The target is an Alphaproteobacteria protein annotated as containing an antitoxin Xre/MbcA/ParS-like toxin-binding domain, and the sequence here may be just one domain of it. Its binding site is largely helical and rich in glutamate, with exposed hydrophobic side chains and a histidine-bearing loop.

Target sequence: MTEEEITAILGPVDEILIAEINQTGATSEELAEAWAWLNADEALINEGRPHPSGRVGALVEILESIEPDPDA

Starting antibody Fv: VH: QVQLVQSGGGVVQPGRSLKLSCLASGYIKSLRKLNWVKQRPGRGLEWIGRIDLKKKETHYNQDFKDRFTISRDKSKNTLYLQMNSLRPEDTAVYYCARQLSRFFRDWGQGTLVTVSS VL: DIQMTQSPSTLSASVGDRVTITCKASENIYDDLSWYQQKPGKAPKLLIYGADDLQTGVPSRFSGSGSGTDFTLTISSLQPDDFATYYCGQNSDDSATFGQGTKVEVK

Computed backbone of the complex, before any changes:
């Protein structure tokens, strides 16, 4: 993924986070799904599965560990 | 990418203590779950325990919880394994491993501990 | 605790062979199964996670399959670099366990 693709989904992020995301080998769809898991809409996406797995699961934990707070 | 560099191993007599170190570097902002894994010579992998830095929880394999303690020094980005009352069967290579989600992605190089009678 | 049982314990194979290793969990672990490769004197290396997701940099001849309790690691055409010991593993909220290992050695 390009920096532009990542920032289109997540907003501003540092270069090291971009590298960590890209080490997963994830697609922009997988990153968007991980972002949805972290937001209120994730409940609709994760019906019938107790937690995200694979690349999506890795991305969720990466993003969760940073805990972005743009407007708190 | 997280890199894990281990130190603190050696040869010790039974009944003694040893403290192993695991230094984390790289993108440590995503660092959350860190584990210790034991491997006896010619044997398989055995999980010792995990610290979750975000939930501030520590979990142990029942076989080790009486003698082994996992701790962390945030200022040095270092994970520790305190091993007490060492026995000959504790002779092994000890790995630290970064867990991401539900798998171990990054591994330290291993530290040999020899407990000789 | 969740027990992980690998089969076989030792496997003799030649370069070019299709190699299959199985792992059985004592209870449902969904697709939360990982595979590791280890060579003597080296740390384990992640090959596959989430049952079938290939870690970046791992050759495409490695693949994983399965869900629930029964999982398989396949090497489609064994290469000299693939002689090693393989472990399956699972991580739960409060523990982790590994299979006993499968040594793949030269026939």

Numbering runs sequentially along each chain. Antibody residues carry a VH or VL label, and unlabelled residues belong to the target. All structures and outcomes here come from computation, with no assay behind them. Each round is compared with the parent sequence, the best design up to that point.

## Round 1: VH 30 and VL 50

It would seem that VH Ser30Gln/VL Gly50Ala leaves predicted affinity lower. In the parent, VH Ser30 in CDR-H1 hydrogen-bonds to Glu20, while VL Gly50 in CDR-L2 grazes Gly54. Both replacements add bulk, so crowding is possible, but the variant cannot be placed reliably enough to tell.

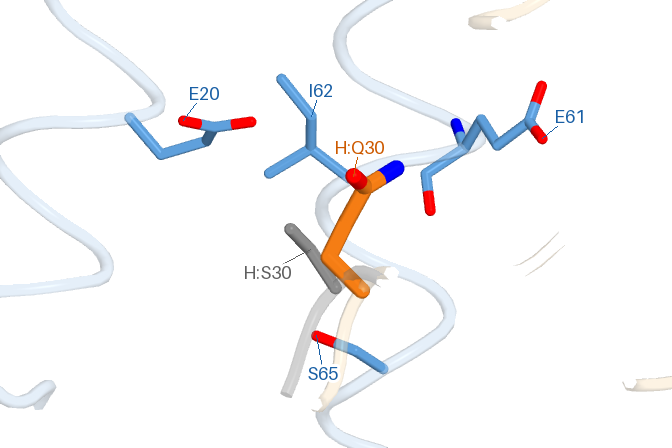
VH Ser30Gln near Glu20, Glu61 and Ile62, with the old side chain gray, the new one orange and target residues blue. Dashes in these pictures mark polar contacts in a single prediction; a bond that most other predictions lack is treated as absent in the text.

## Round 2: VH 103 and VL 53

If we introduce VH Phe103Leu/VL Asp53Met, we see much looser predicted binding. VH Phe103 in CDR-H3 rests on Ala58, and VL Asp53 in CDR-L2 forms a salt bridge and a backbone hydrogen bond with Arg55. The variant gives up an aromatic ring and a charge together, and with its pose uncertain, neither can be singled out.

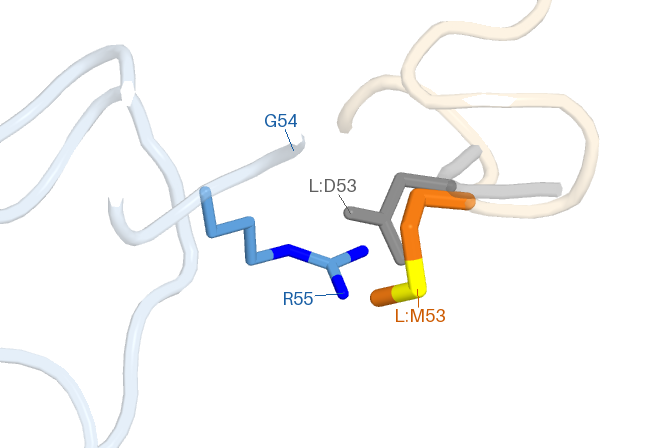
VL Asp53Met beside Gly54 and Arg55, overlaid on the parent's pose.

## Round 3: VL 31 and 32

Against the parent sequence, VL Asp31Trp/Asp32Tyr loses heavily on predicted affinity. In CDR-L1, VL Asp31 pairs with Arg49 and hydrogen-bonds to Ser53, while VL Asp32 hydrogen-bonds to His51. No dependable pose emerges, but two large rings may fit poorly where short polar groups meet this loop.

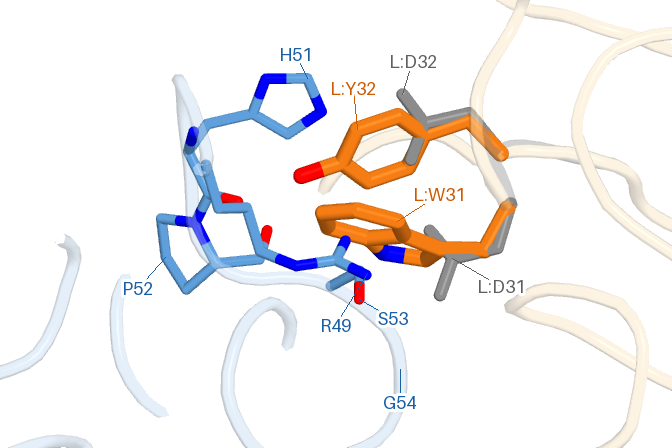
VL Asp31Trp/Asp32Tyr near Arg49, His51 and Ser53, overlaid on the parent's pose.

## Round 4: VH 101, VL 31 and 32

The VH Ser101Asn/VL Asp31Arg/Asp32Met variant is predicted to bind far less strongly than its parent. VH Ser101 lies against Gly57, and its backbone hydrogen-bonds to Glu61. Both CDR-L1 aspartates disappear again, and VL Arg31 could repel Arg49, though the variant's placement is too doubtful to confirm this.

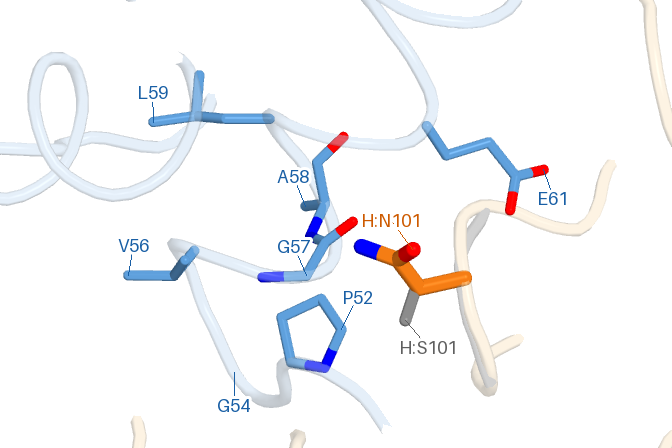
VH Ser101Asn near Gly57, Ala58 and Glu61, overlaid on the parent's pose.

## Round 5: VH 100 and 101

VH Leu100Pro/Ser101Ala comes out as strongly affinity-lowering in the prediction. VH Leu100 nestles against Ala58, Glu61 and Ile62, a natural seat for a hydrophobic side chain. Proline reaches less far and restricts the backbone, which may also disturb the neighbouring bond to Glu61. The new contacts remain unresolved.

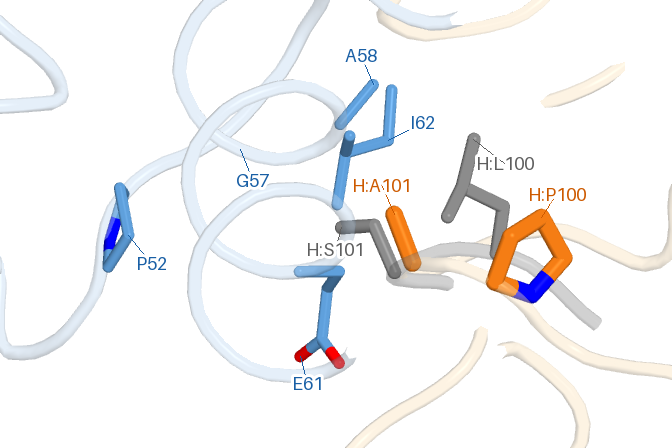
VH Leu100Pro/Ser101Ala facing Gly57, Ala58, Glu61 and Ile62.

## Round 6: VH 103 and VL 49

With VH Phe103Val/VL Tyr49Trp, the design underperforms the parent sequence in predicted binding. The framework residue VL Tyr49 lies over Gly54 and Arg55. Tryptophan may be too broad there, or valine too short to cover Ala58. Without a trustworthy pose, both readings stay open.

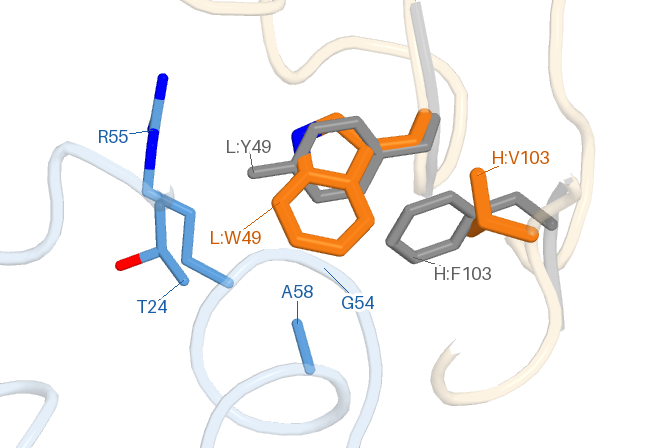
VH Phe103Val/VL Tyr49Trp near Gly54, Arg55 and Ala58, overlaid on the parent's pose.

## Round 7: VH 101 and VL 53

VH Ser101Asp/VL Asp53Glu appears to leave predicted affinity lower. The first change puts an acid near Glu61, and the second lengthens the acid that pairs with Arg55. Keeping a charge does not guarantee keeping its geometry, but the variant settles into no clear pose, so the cause is unassigned.

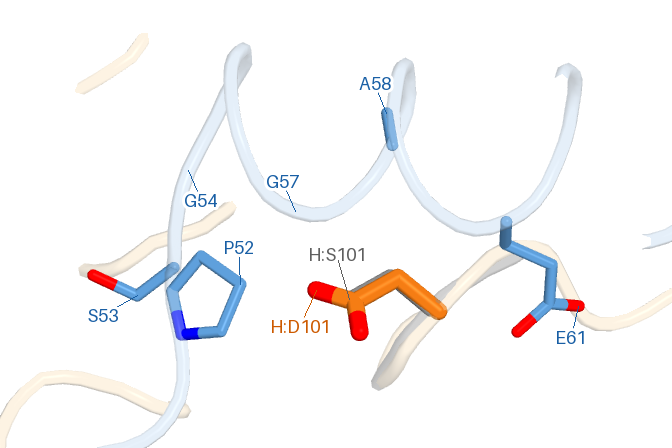
VH Ser101Asp near Gly57, Ala58 and Glu61.

## Round 8: VL 30 and 53

Introducing VL Tyr30Arg/Asp53Arg gives much looser predicted binding. VL Tyr30 in CDR-L1 originally leans on Pro50, and VL Asp53 faces Arg55. The variant's contacts are uncertain, but two new positive charges beside a stretch carrying Arg49 and Arg55 could well be repelled.

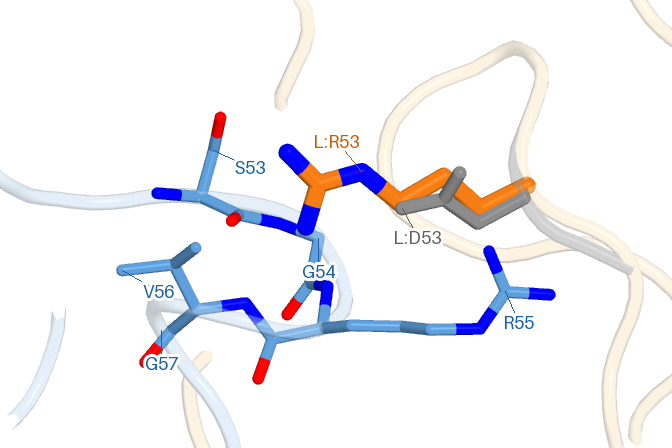
VL Asp53Arg near Gly54 and Arg55, overlaid on the parent's pose.

## Round 9: VH 100 and 102, VL 30

VH Leu100Asp/Arg102Tyr/VL Tyr30Met loses to the parent sequence by a wide margin on predicted affinity. It replaces the hydrogen bond donor VH Arg102, which engages His51, and the ring touching Pro50. It also aims an acid at the hydrophobic seat beside Glu61. Any of these could contribute, and no reliable pose separates them.

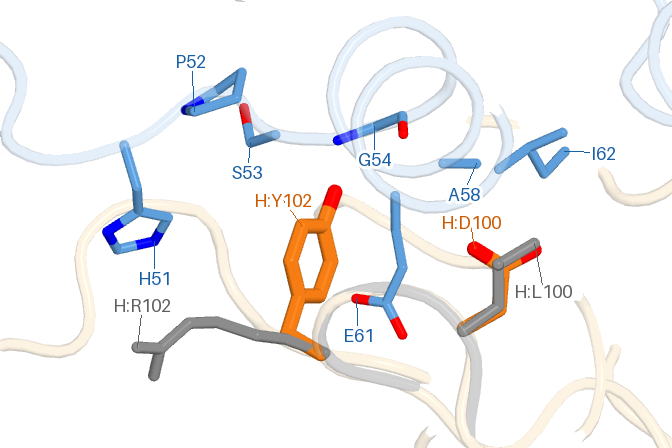
VH Leu100Asp/Arg102Tyr near His51, Ala58, Glu61 and Ile62, overlaid on the parent's pose.

## Round 10: VL 49 and 53

The VL Tyr49Phe/Asp53Ala variant is predicted to bind more strongly than its parent. VL Phe49 keeps the ring contact with Gly54 and Arg55, whereas VL Ala53 only brushes Arg55, losing the salt bridge and hydrogen bond. The contacts of VL Tyr30 with Pro50 and VL Asp31 with Arg49 also go.

These losses do not explain the gain. Perhaps smaller, less polar groups cost less to strip of water, but neither change is tested alone. The Arg55 salt bridge is evidently dispensable here, and both changes are carried forward.

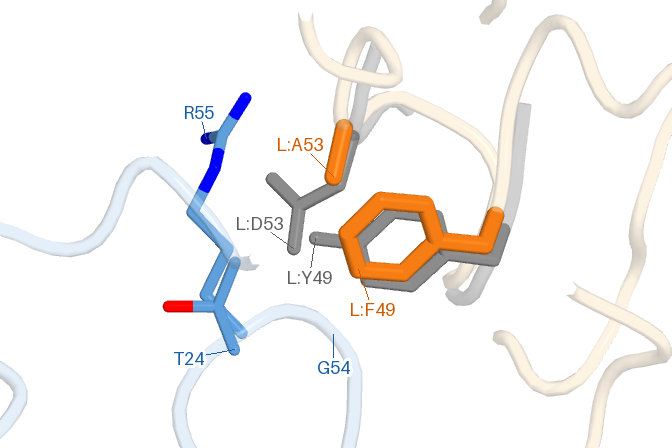
VL Tyr49Phe/Asp53Ala beside Gly54 and Arg55.

## Round 11: VL 30 and 32

VL Tyr30Gly/Asp32Glu is predicted to be affinity-lowering. In the new parent, both positions touch His51. VL Gly30 makes no lasting contact, and VL Glu32 lies against Ser53 without the hydrogen bond to His51. Elsewhere, VH Lys54 switches its salt bridge from Glu67 to Glu64, among other shifts. The weakened hold on His51 is a plausible cause.

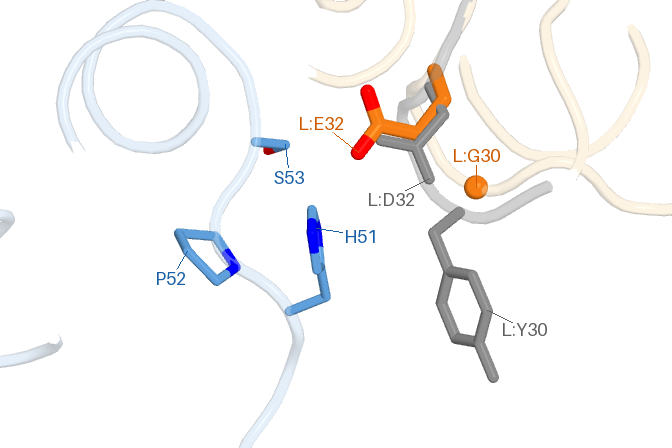
VL Tyr30Gly/Asp32Glu near His51, Pro52 and Ser53.

## Round 12: VH 30 and 100

With VH Ser30Gly/Leu100Asp, predicted binding falls far short of the parent sequence. Glycine removes the side chain that bonds to Glu20 and touches Ile62, while aspartate again replaces the leucine. The pose is unreliable, yet all three variants lacking VH Leu100 fare very poorly, suggesting that its hydrophobic contact matters.

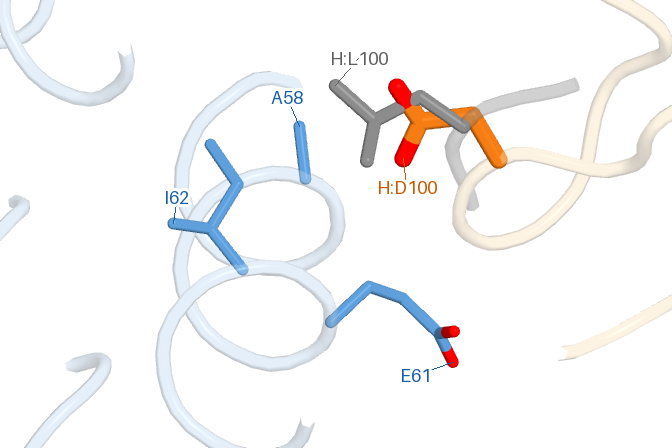
VH Leu100Asp facing Ala58, Glu61 and Ile62.

## Round 13: VH 105 and VL 54

It would seem that VH Arg105Pro/VL Leu54Phe leaves predicted affinity about where it was. VH Arg105, initially salt-bridged to Glu20, only skims the target in this parent, so proline has little to lose. VL Phe54 retains the hydrogen bond to Arg55, which uses its backbone and so can survive a side-chain swap. Neither change is kept.

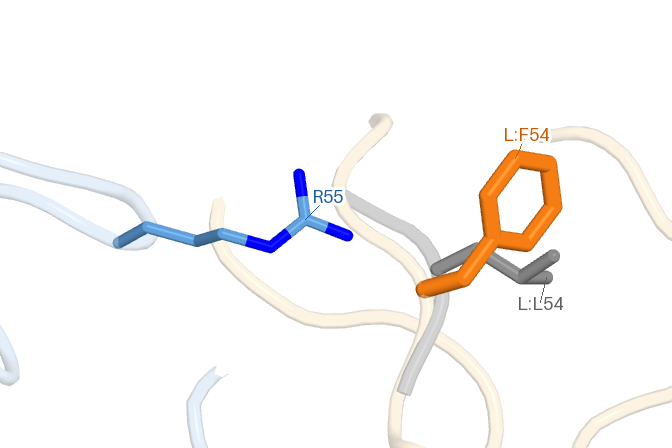
VL Leu54Phe beside Arg55.

## Round 14: VH 29 and 30, VL 32

If we introduce VH Lys29His/Ser30Leu/VL Asp32Asn, predicted binding loosens. VH Lys29 in CDR-H1 pairs with Asp14, touches Ile16 and bonds through its backbone to Glu20, whereas histidine merely grazes Ser65. VH Leu30 touches Glu20 and Ile62 but lacks serine's hydrogen bond, and VL Asn32 lets go of His51. The combined loss of polar contacts probably accounts for the drop.

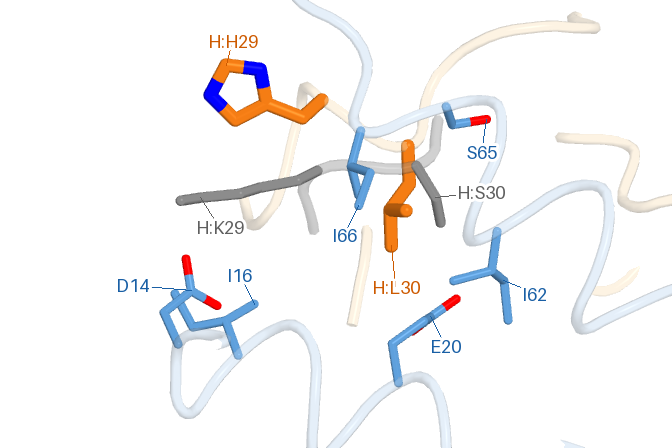
VH Lys29His/Ser30Leu near Asp14, Ile16, Glu20, Ile62 and Ser65.

## Round 15: VH 29, 101 and 105

Against the parent sequence, VH Lys29Tyr/Ser101Asp/Arg105Gln wins on predicted affinity. VH Tyr29 trades the Asp14 salt bridge for a hydrogen bond, keeps the backbone bond to Glu20, and extends its contacts to Leu17, Ser65 and Ile66 alongside Ile16. Tyrosine suits such a patch, offering a ring for hydrophobic neighbours and a hydroxyl for the acid.

VH Asp101 touches Gly57 and keeps its backbone bond to Glu61 despite their like charges, while VH Gln105 hardly reaches Gln23. Elsewhere, VH Ser30 gains a backbone bond to Glu20, and VH Lys54 loses its salt bridge to Glu67. The tyrosine is the likeliest contributor, though it is not isolated. All three changes are carried forward.

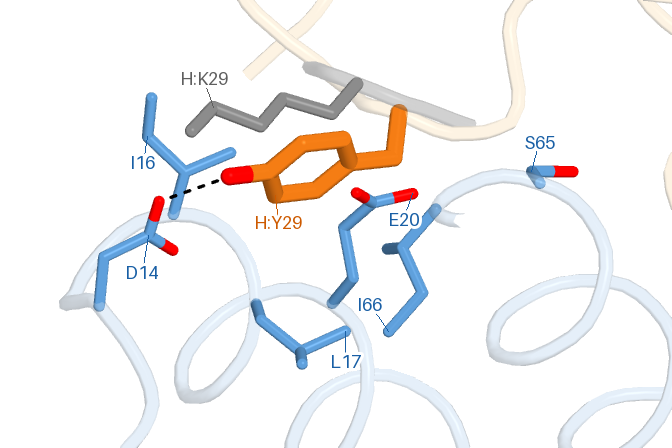
VH Lys29Tyr among Asp14, Ile16, Leu17, Glu20, Ser65 and Ile66.

## Round 16: VH 29 and 30, VL 53

The VH Tyr29Leu/Ser30Thr/VL Ala53Asp variant is expected to bind far less strongly than its parent. Leucine lacks the ring and the hydroxyl that reaches Asp14, threonine adds a branch near Glu20, and aspartate returns beside Arg55. With no convincing pose the effects cannot be separated, but restoring that acid does not rescue the design.

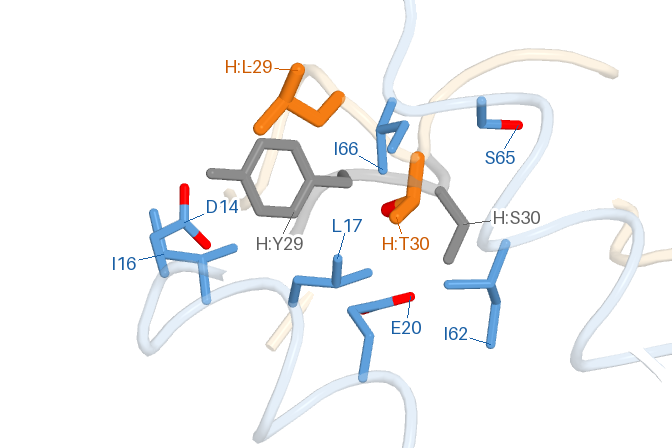
VH Tyr29Leu/Ser30Thr near Asp14, Ile16, Glu20 and Ile66.

## Round 17: VH 28, 30 and 101

VH Ile28Ser/Ser30Thr/Asp101Pro registers as strongly affinity-lowering in the prediction. VH Ser28 hydrogen-bonds to Glu20 where isoleucine rested against it, but VH Thr30 loses both bonds to Glu20, touching Glu61 and Ile62 instead. VH Pro101 contacts Gly57, Ala58 and Glu61 yet has no backbone NH to donate to Glu61. The added contacts apparently cannot replace those hydrogen bonds.

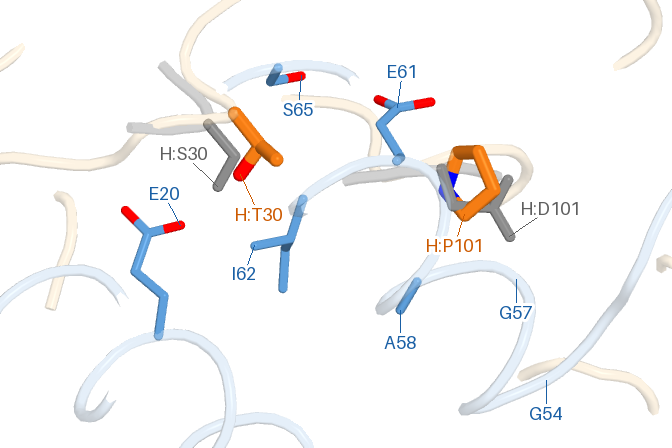
VH Ser30Thr/Asp101Pro near Glu20, Gly57, Glu61 and Ile62.

## What this target wants

The best design comes from round 15 and carries VH Lys29Tyr/Ser101Asp/Arg105Gln with VL Tyr49Phe/Asp53Ala. Its predicted binding is far better than the starting design's, and its modelled interface is moderately confident.

Final sequence: VH: QVQLVQSGGGVVQPGRSLKLSCLASGYIYSLRKLNWVKQRPGRGLEWIGRIDLKKKETHYNQDFKDRFTISRDKSKNTLYLQMNSLRPEDTAVYYCARQLDRFFQDWGQGTLVTVSS VL: DIQMTQSPSTLSASVGDRVTITCKASENIYDDLSWYQQKPGKAPKLLIFGADALQTGVPSRFSGSGSGTDFTLTISSLQPDDFATYYCGQNSDDSATFGQGTKVEVK

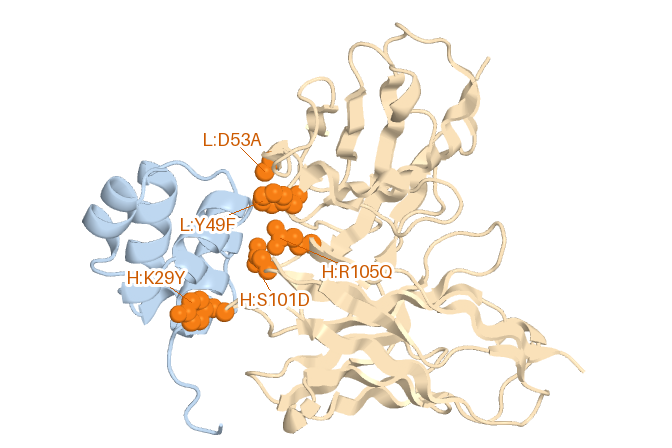
The whole final complex, with the target pale blue, the binder pale orange and side chains that differ from the start as orange spheres.

Since every round combines changes, the position preferences are inferences. On the helices, the predictions favor tyrosine at VH 29 between Asp14 and the Ile16, Leu17 and Ile66 patch, and serine at VH 30 for Glu20. They favor hydrophobic VH Leu100 and VH Phe103 over Ala58, with a backbone NH at VH 101 for Glu61. VH Arg32 and VH Lys33, never varied, supply salt bridges to Glu64 and Glu61.

Around the target's loop, the predictions favor keeping VH Arg102 and VL Asp32 for His51, and VL Asp31 for Ser53. Near Arg55, they favor phenylalanine at VL 49 together with a small alanine at VL 53. VH 105 and VL 54 look more tolerant.

The choices to avoid, by these predictions, are an acid at VH 100, proline at VH 100 or 101, replacing VH Ser30, and long or bulky side chains at VL 31, 32 or 53.